The target was a KTSC domain-containing protein from a marine sediment metagenome.

Target sequence (residues cited without a prefix): MTIKEFEIQYALGSLSEYTKDQLAYDSDTSKGILIILSTDKNYSIRYRVAGNFNTPKEVLTKLSVDKDWYVKWRAIRHMSGDLNK

Starting antibody Fv (heavy chain H: and light chain L:, each numbered sequentially): VH: DVQLQESGPSLVKPSQTLSLTCSVTGDSIRFNFWSWIRKFPGNRLEYMGYVHHSDDIYYNPSLKSRISITRDTSKNQYYLDLNSVTTEDTATYYCANQSKEYWGQGTLVTVSA VL: DIVLTQSPATLSVTPGNSVSLSCRASQSVLNFLHWYQQKSHESPRLLIKAGSTRESGIPSRFSGSGSGTDFTLSINSVETEDFGMYFCQQVYYLPWTFGGGTKLEIK

Predicted structure:
């Protein structure tokens, strides 16, 4: 899925939670898509973004102060090299 | 309101498998961390593991060869299997979702011949 | 595994007085520490998450402080309903681990 296709479908609200979860999980998902998903209202999507190795560092920094503690927990461990611990 | 309720046997013989069910109402188990925690006699608590999505499952290494946590999203239930139990596995078992601050009431499982 | 050492093991207090409960981690868990209360025959009740954030519905006499390895739960003006067990839990490193507990009892 191109970033342009994603932006249209995401703005329309036509992406299922399953599809968003799979895009946030997939190591091949573009940085642009990950940036957008990092602001999703569903904390489980933001949690997946926090664990994705393609997520930009500035996005991880923002997720490290997320209102949801699972998201914070994953982002901080990712930035600290502790994700597998 | 989210409710968690443990169910299963209260007595299990040594060498058998301890199997418990957590029934969840008020939220979907497709998301969040769904945990098993046990409290031994003498007030020691142990985190056993969690299930979060189909490919994000964690087991405490102290239990890794014996523990299995599974779920059935169509029934909104998740399960604990603990193999080859001994009397040292006697404890109160809780299912929990700590992000929503909900715990089941706990179920005492005694392992005795 | 991260070891959490709670002290004292038992704390006797007259209602109306204030107390502090200690939890020390064997290595830094940042602010990823929760405090629970557990009364006899009840499930644990979350009081404080992330070191200092009081849960909704928890009385303001409960407060948490500390980060890294040293954490404190404070109860200002203990009430009779506060007696019971108190546990800390670190939620940074897997497996997540609990302290051994502090029993708060009437003096």
């Amino acid at each position: 899925m191109t970033i342009k296709e994603f932006e249209i479908q995401y703005a329309l609200g036509s992406l299922s939670e399953y599809t968003k979860d799979q895009l946030a999980y997939d190591s091949d998902t573009s940085k642009g898509i990950l940036i957008i998903l990092s602001t999703d209202k569903n904390y489980s999507i933001r949690y997946r973004v926090a664990g994705n190795f393609n997520t930009p560092k500035e996005v991880l920094t923002k997720l490290s102060v997320d209102k949801d503690w699972y998201v914070k927990w994953r982002a901080i461990r990712h930035m600290s090299g502790d994700l597998n611990k | 309101d989210v409710q968690l309720q443990e169910s299963g046997p209260s007595l299990v013989k040594p060498s058998q498998t301890l199997s418990l069910t957590c029934s969840v109402t008020g939220d979907s188990i497709r998301f969040n961390f769904w945990s098993w925690i046990r409290k031994f006699p003498g007030n020691r608590l142990e985190y056993m593991g969690y299930v979060h999505h189909s490919d994000d499952i964690y087991y405490n290494p102290s239990l890794k060869s014996r523990i299995s946590i599974t779920r059935d999203t169509s029934k909104n239930q998740y399960y604990l299997d603990l193999n080859s139990v001994t009397t040292e596995d006697t404890a109160t078992y809780y299912c929990a979702n700590q992000s929503k601050e909900y715990w089941g009431q706990g179920t005492l499982v005694t392992v005795s011949a | 595994d991260i070891v959490l050492t709670q002290s004292p093991a038992t704390l006797s207090v007259t209602p109306g007085n204030s107390v502090s409960l200690s939890c020390r981690a064997s290595q830094s868990v940042l602010n990823f520490l929760h405090w629970y209360q557990q009364k006899s025959h009840e499930s644990p009740r979350l009081l404080i998450k992330a070191g200092s954030t009081r849960e909704s519905g928890i009385p303001s006499r409960f407060s948490g402080s500390g980060s890294g390895t040293d954490f404190t739960l404070s109860i200002n003006s203990v009430e009779t309903e506060d007696f019971g067990m108190y546990f800390c839990q670190q939620v940074y490193y897997l497996p997540w681990t609990f302290g051994g507990g502090t029993k708060l009892e009437i003096k």

All structures and binding effects were computed, and none was tested by experiment.

The first mutant swapped L:phenylalanine 32 to serine in CDR-L1 and L:valine 91 to isoleucine in CDR-L3. L:Phe32 had packed against Lys72, Trp73 and Ile76, while L:Val91 touched Trp69 and hydrogen-bonded to Trp73 through its backbone. When assessed, it was predicted to underperform the starting template by far. No reliable pose emerged, perhaps because serine could not cover the ring's hydrophobic patch.

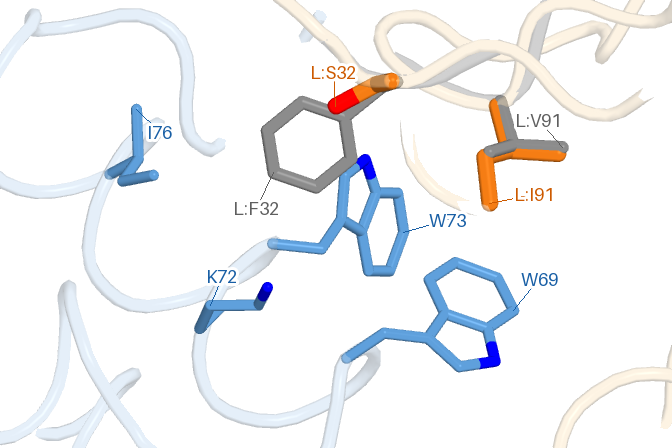
L:Phe32 to serine and L:Val91 to isoleucine, overlaid on the template's pose near Trp69, Lys72, Trp73 and Ile76, with old side chains gray, new ones orange and target residues blue. Each close-up shows one of several predicted models, with close polar atoms joined by dashes; the text follows the consensus of the predictions, so the two can differ.

In CDR-L3, L:tyrosine 93 and L:leucine 94, which rested on Lys85 and Trp73 respectively, were both swapped to aspartate. Scoring placed the mutant's predicted binding far below the template's. Its pose was uncertain; burying charge beside Trp73 may have been costly.

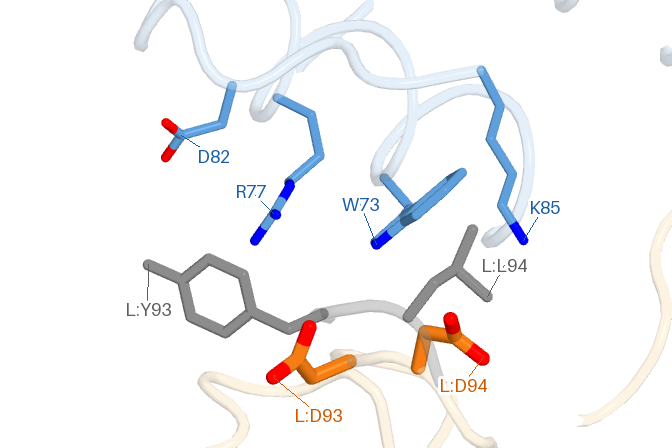
Aspartates at L:93 and L:94, with Trp73, Arg77 and Lys85.

The swap of L:leucine 33 to valine altered a CDR-L1 residue without stable target contact. The model indicated improved binding, and the mutant became the template. Valine also lacked stable contact, but H:Phe31 moved from Ser44 to Tyr18, H:Ser99 met Tyr43 and L:Tyr92 met Ile76, suggesting an indirect repositioning of the loops.

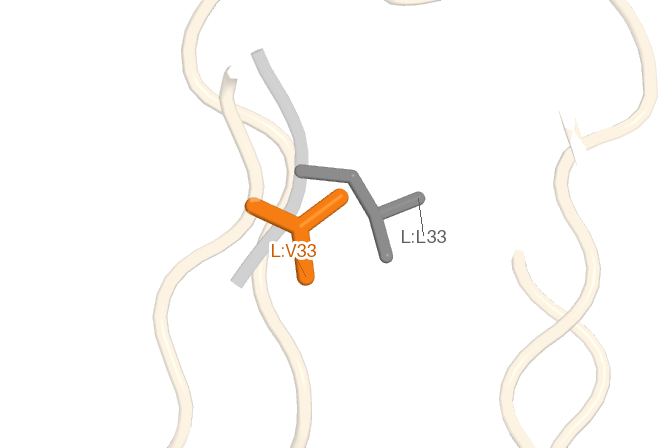
L:Leu33 to valine, with no target residue close enough to draw.

In CDR-H1, H:asparagine 32 to isoleucine replaced a residue that lay against Tyr43 and hydrogen-bonded to it and Ser44. Here predicted binding held about steady, and the template was kept. Isoleucine retained the packing, and a new bond from the H:Phe31 backbone to Ser44 may have offset the lost ones.

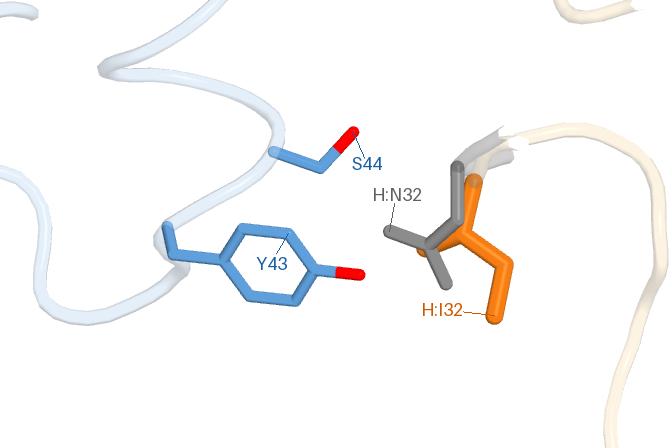
H:Asn32 to isoleucine, with Tyr43 and Ser44.

Another mutant combined H:phenylalanine 33 to leucine, H:histidine 52 to aspartate, H:aspartate 56 to glutamine and L:histidine 34 to leucine. H:Phe33 had contacted Tyr70, H:His52 Tyr47 and Arg48, and L:His34 Trp69, while H:Asp56 grazed Tyr47, Arg48 and Arg74. Were the binder to adopt these, a large loss of binding would be expected. No dependable pose was found, and no single swap could be blamed.

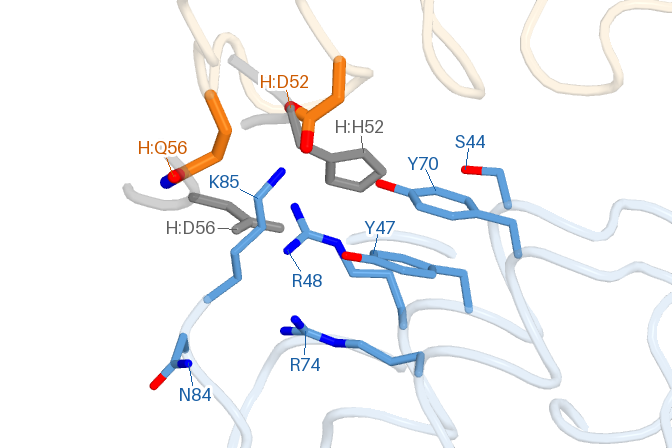
H:His52 to aspartate and H:Asp56 to glutamine, with Tyr47, Arg48 and Arg74.

H:asparagine 32 to isoleucine was then joined by H:aspartate 56 to glutamate, L:phenylalanine 32 to leucine and L:leucine 94 to arginine. The heavy-chain residues had bonded to Tyr43 and Ser44 and skimmed Tyr47, respectively; both light-chain residues had packed on Trp73. After these swaps, the modeled binder held on more loosely than the template. H:Glu56 bonded to Tyr47, and L:Arg94 kept Trp73 while reaching Asn84 and Lys85. However, L:Leu32 lost Trp73, as did the L:Val91 backbone, which plausibly outweighed the gains.

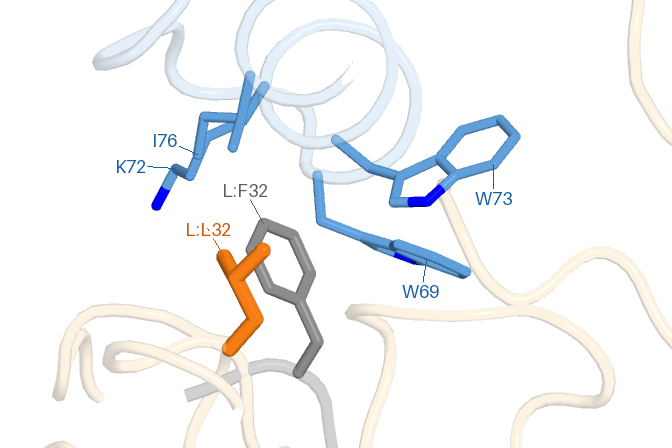
L:Phe32 to leucine, with Lys72, Trp73 and Ile76.

Three CDR-H2 swaps, H:histidine 52 to glutamate, H:histidine 53 to arginine and H:tyrosine 58 to leucine, accompanied L:phenylalanine 32 to valine. Both histidines had touched Arg48, H:Tyr58 had no lasting contact, and L:Phe32 covered Lys72, Trp73 and Ile76. On assessment, predicted binding fell far short of the template's. The pose was unresolved; losing the L:Phe32 ring was again one possible cause.

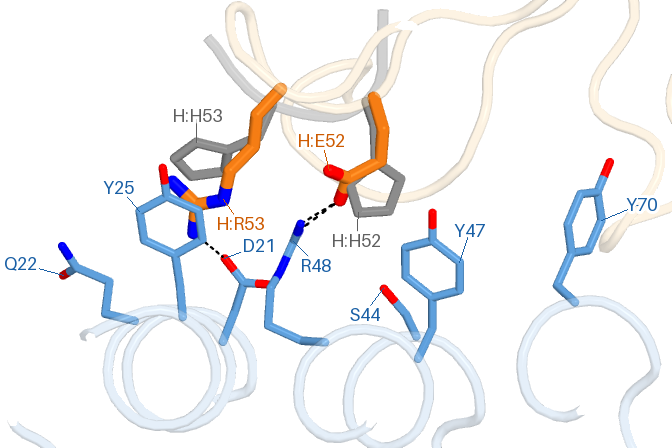
H:His52 to glutamate and H:His53 to arginine, with Asp21, Tyr47 and Arg48.

The CDR-H1 swap H:phenylalanine 33 to aspartate removed a ring that leaned on Tyr70. Scoring put predicted binding above the template's, and the swap was carried forward. Aspartate formed a salt bridge with Arg48 and a hydrogen bond with Tyr70, while H:Gln98 and L:Trp96 took up packing on Tyr70. A carboxylate apparently suited these polar groups better than a ring did.

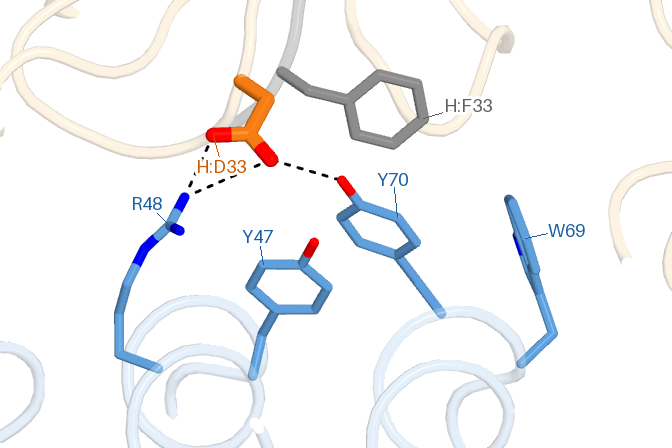
H:Phe33 to aspartate, with Arg48 and Tyr70.

In CDR-L1, L:histidine 34, which sat against Trp69, was swapped to tyrosine. The model indicated severely impaired binding. It gave no trustworthy pose, possibly because the site beside Trp69 fitted histidine's size and polarity closely.

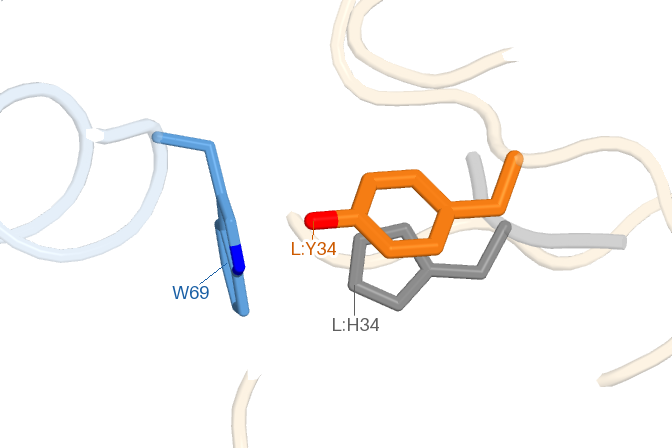
L:His34 to tyrosine, with Trp69.

H:serine 54 to leucine was combined with L:phenylalanine 32 to methionine, L:histidine 34 to threonine and L:valine 91 to tyrosine. H:Ser54 had contacted Gln22 and Tyr25, and all three light-chain residues touched Trp69. Here the swaps sharply lowered predicted binding. The binder could not be placed confidently, perhaps because so much of the surface around Trp69 had changed.

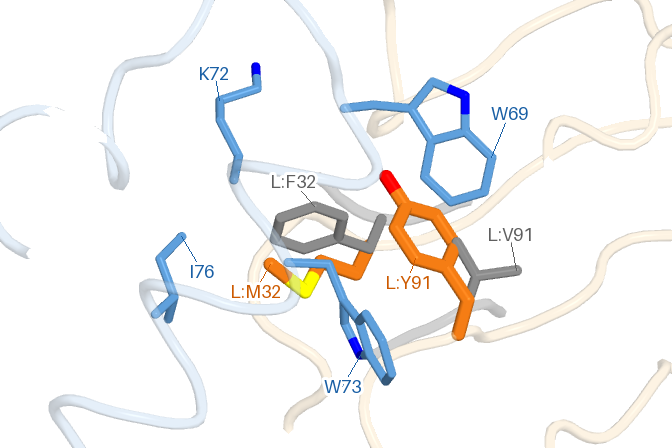
L:Phe32 to methionine and L:Val91 to tyrosine, with Trp69 and Trp73.

H:aspartate 56 to glutamate was paired with L:tyrosine 93 to serine. The aspartate had formed salt bridges with Arg48 and Arg74, and the tyrosine lay on Arg77. Were the binder to take both, a loss of binding would be expected. Glutamate kept only the Arg74 bridge, serine hardly reached Arg77, and L:Tyr92 lost Ile76 and Arg77, so either swap could have contributed.

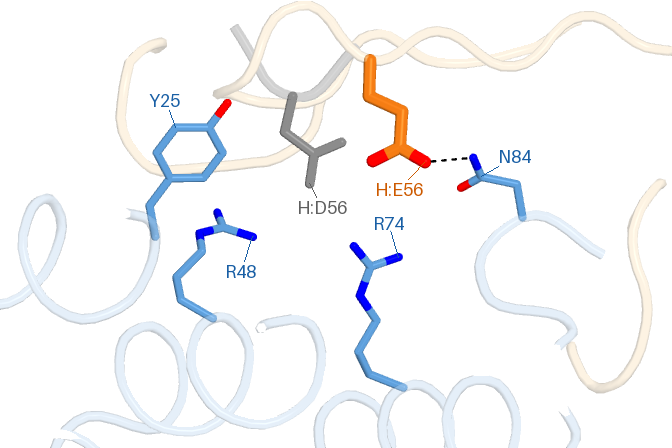
H:Asp56 to glutamate, with Arg48 and Arg74.

In CDR-H2, H:histidine 53 to lysine and H:isoleucine 57 to phenylalanine replaced one residue that brushed Tyr18 and Gln22 and another without stable contact. Afterward, the modeled binder held on more tightly, and it became the template. H:Lys53, H:His52 and H:Asp55 all engaged Tyr25, while H:Phe57 made no steady contact. Better seating of the loop was a likely reason, although neither swap was tested alone.

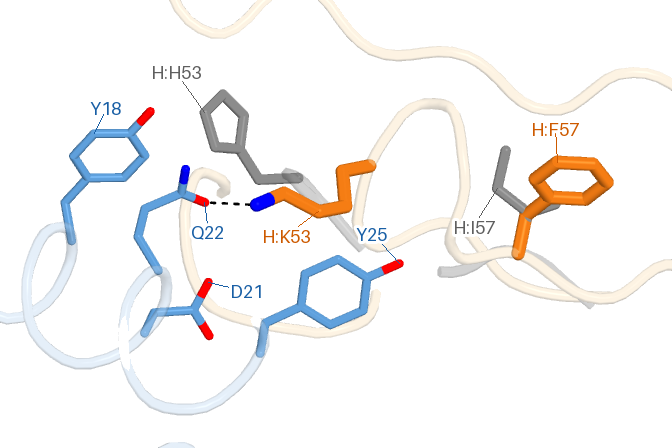
H:His53 to lysine and H:Ile57 to phenylalanine, with Tyr18, Gln22 and Tyr25.

L:tyrosine 93, still resting on Arg77, was swapped to glutamine. When assessed, this mutant was predicted to underperform the template. Glutamine touched Lys85 instead, and L:Tyr92 lost Ile76 and Arg77, as in the serine mutant. The ring at L:93 therefore seemed to help position its neighbor.

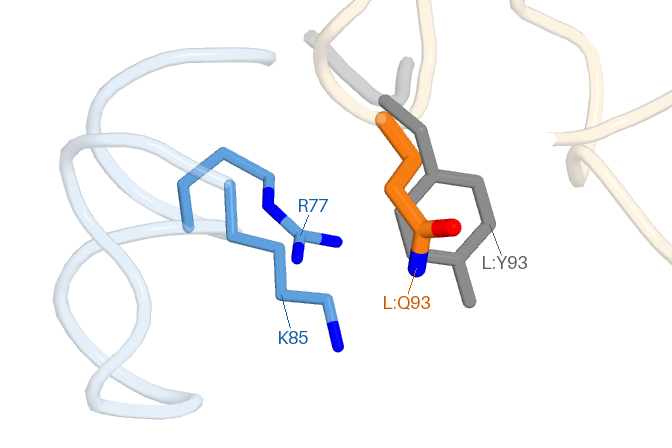
L:Tyr93 to glutamine, with Arg77 and Lys85.

In CDR-H3, H:glutamine 98 to histidine changed a residue packed against Tyr70. Scoring ranked its predicted binding below the template's. Histidine kept Tyr70 and added Tyr43, and new polar contacts appeared elsewhere, although L:Phe32 lost Trp69. The contacts did not clearly explain the decline.

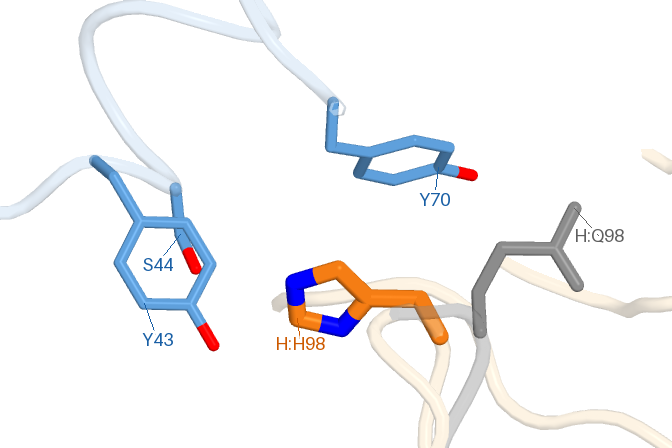
H:Gln98 to histidine, with Tyr43 and Tyr70.

A further mutant carried H:aspartate 33 to serine, H:tyrosine 58 to proline, L:tyrosine 92 to serine and L:tyrosine 93 to arginine. H:Asp33 had bound Arg48 and Tyr70, H:Tyr58 grazed Asn84, L:Tyr92 contacted Trp73, Ile76 and Arg77, and L:Tyr93 touched Arg77. The model indicated greatly impaired binding. No credible pose remained, plausibly because a salt bridge and two packing rings were removed together.

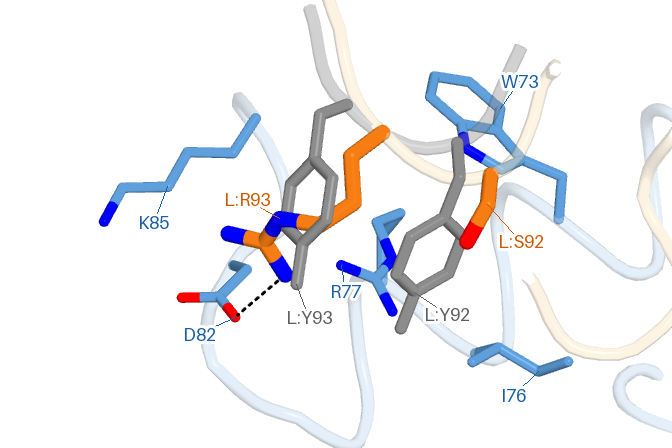
L:Tyr92 to serine and L:Tyr93 to arginine, with Trp73, Ile76 and Arg77.

H:asparagine 32 to lysine and H:serine 99 to lysine were combined with L:asparagine 31 to aspartate and L:tyrosine 92 to phenylalanine. H:Asn32 had bonded to Ser44, H:Ser99 contacted Tyr43 and Trp69, L:Asn31 skimmed Lys72, and L:Tyr92 met Trp73, Ile76 and Arg77. Here the swaps raised predicted binding, and all were retained. H:Lys32 packed on Tyr43, and H:Lys99 lay along Tyr43, Trp69 and Tyr70 while forming a salt bridge with Asp68. L:Asp31 paired with Lys72, and L:Phe92 preserved the tyrosine's contacts. The added charge pairs probably helped, but no swap was isolated.

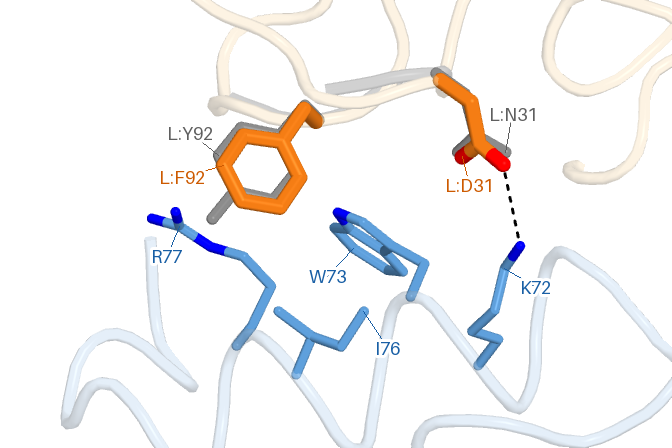
L:Tyr92 to phenylalanine and L:Asn31 to aspartate, with Lys72, Trp73, Ile76 and Arg77.

That mutant was the best overall, with a confidently modeled interface and predicted binding far above the starting design's.

Final sequence: VH: DVQLQESGPSLVKPSQTLSLTCSVTGDSIRFKDWSWIRKFPGNRLEYMGYVHKSDDFYYNPSLKSRISITRDTSKNQYYLDLNSVTTEDTATYYCANQKKEYWGQGTLVTVSA VL: DIVLTQSPATLSVTPGNSVSLSCRASQSVLDFVHWYQQKSHESPRLLIKAGSTRESGIPSRFSGSGSGTDFTLSINSVETEDFGMYFCQQVFYLPWTFGGGTKLEIK

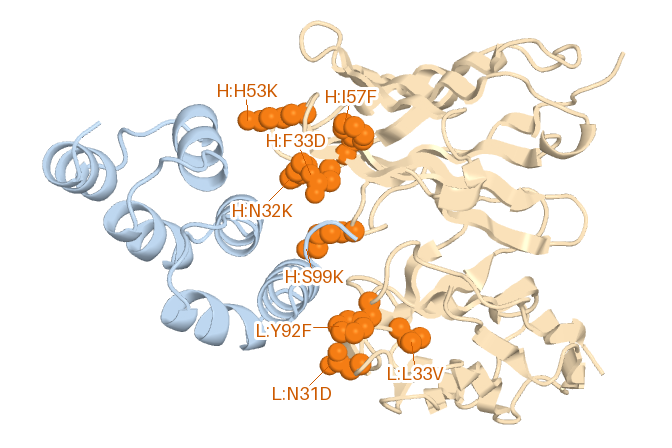
The final complex, with the target pale blue, the binder pale orange and side chains differing from the start as orange spheres.

The predictions favored aromatic and hydrophobic cover for the helical patch of Trp69, Trp73, Ile76 and Arg77, supplied by L:Phe32, L:Val91, L:Phe92, L:Tyr93, L:Leu94 and L:Trp96, with L:His34 beside Trp69 and the smaller valine at L:33. Around this patch they favored complementary charges: aspartates at H:33 and H:56 for Arg48, aspartate at L:31 for Lys72, and lysines at H:53 and H:99 for Asp21 and Asp68. Tyr43 accepted aliphatic packing from H:32. The models disfavored tyrosine at L:34, glutamine at L:93 and histidine at H:98. Every mutant that replaced L:Phe32, L:Leu94 or H:Asp56 was also predicted to bind less well, although those swaps always came with others.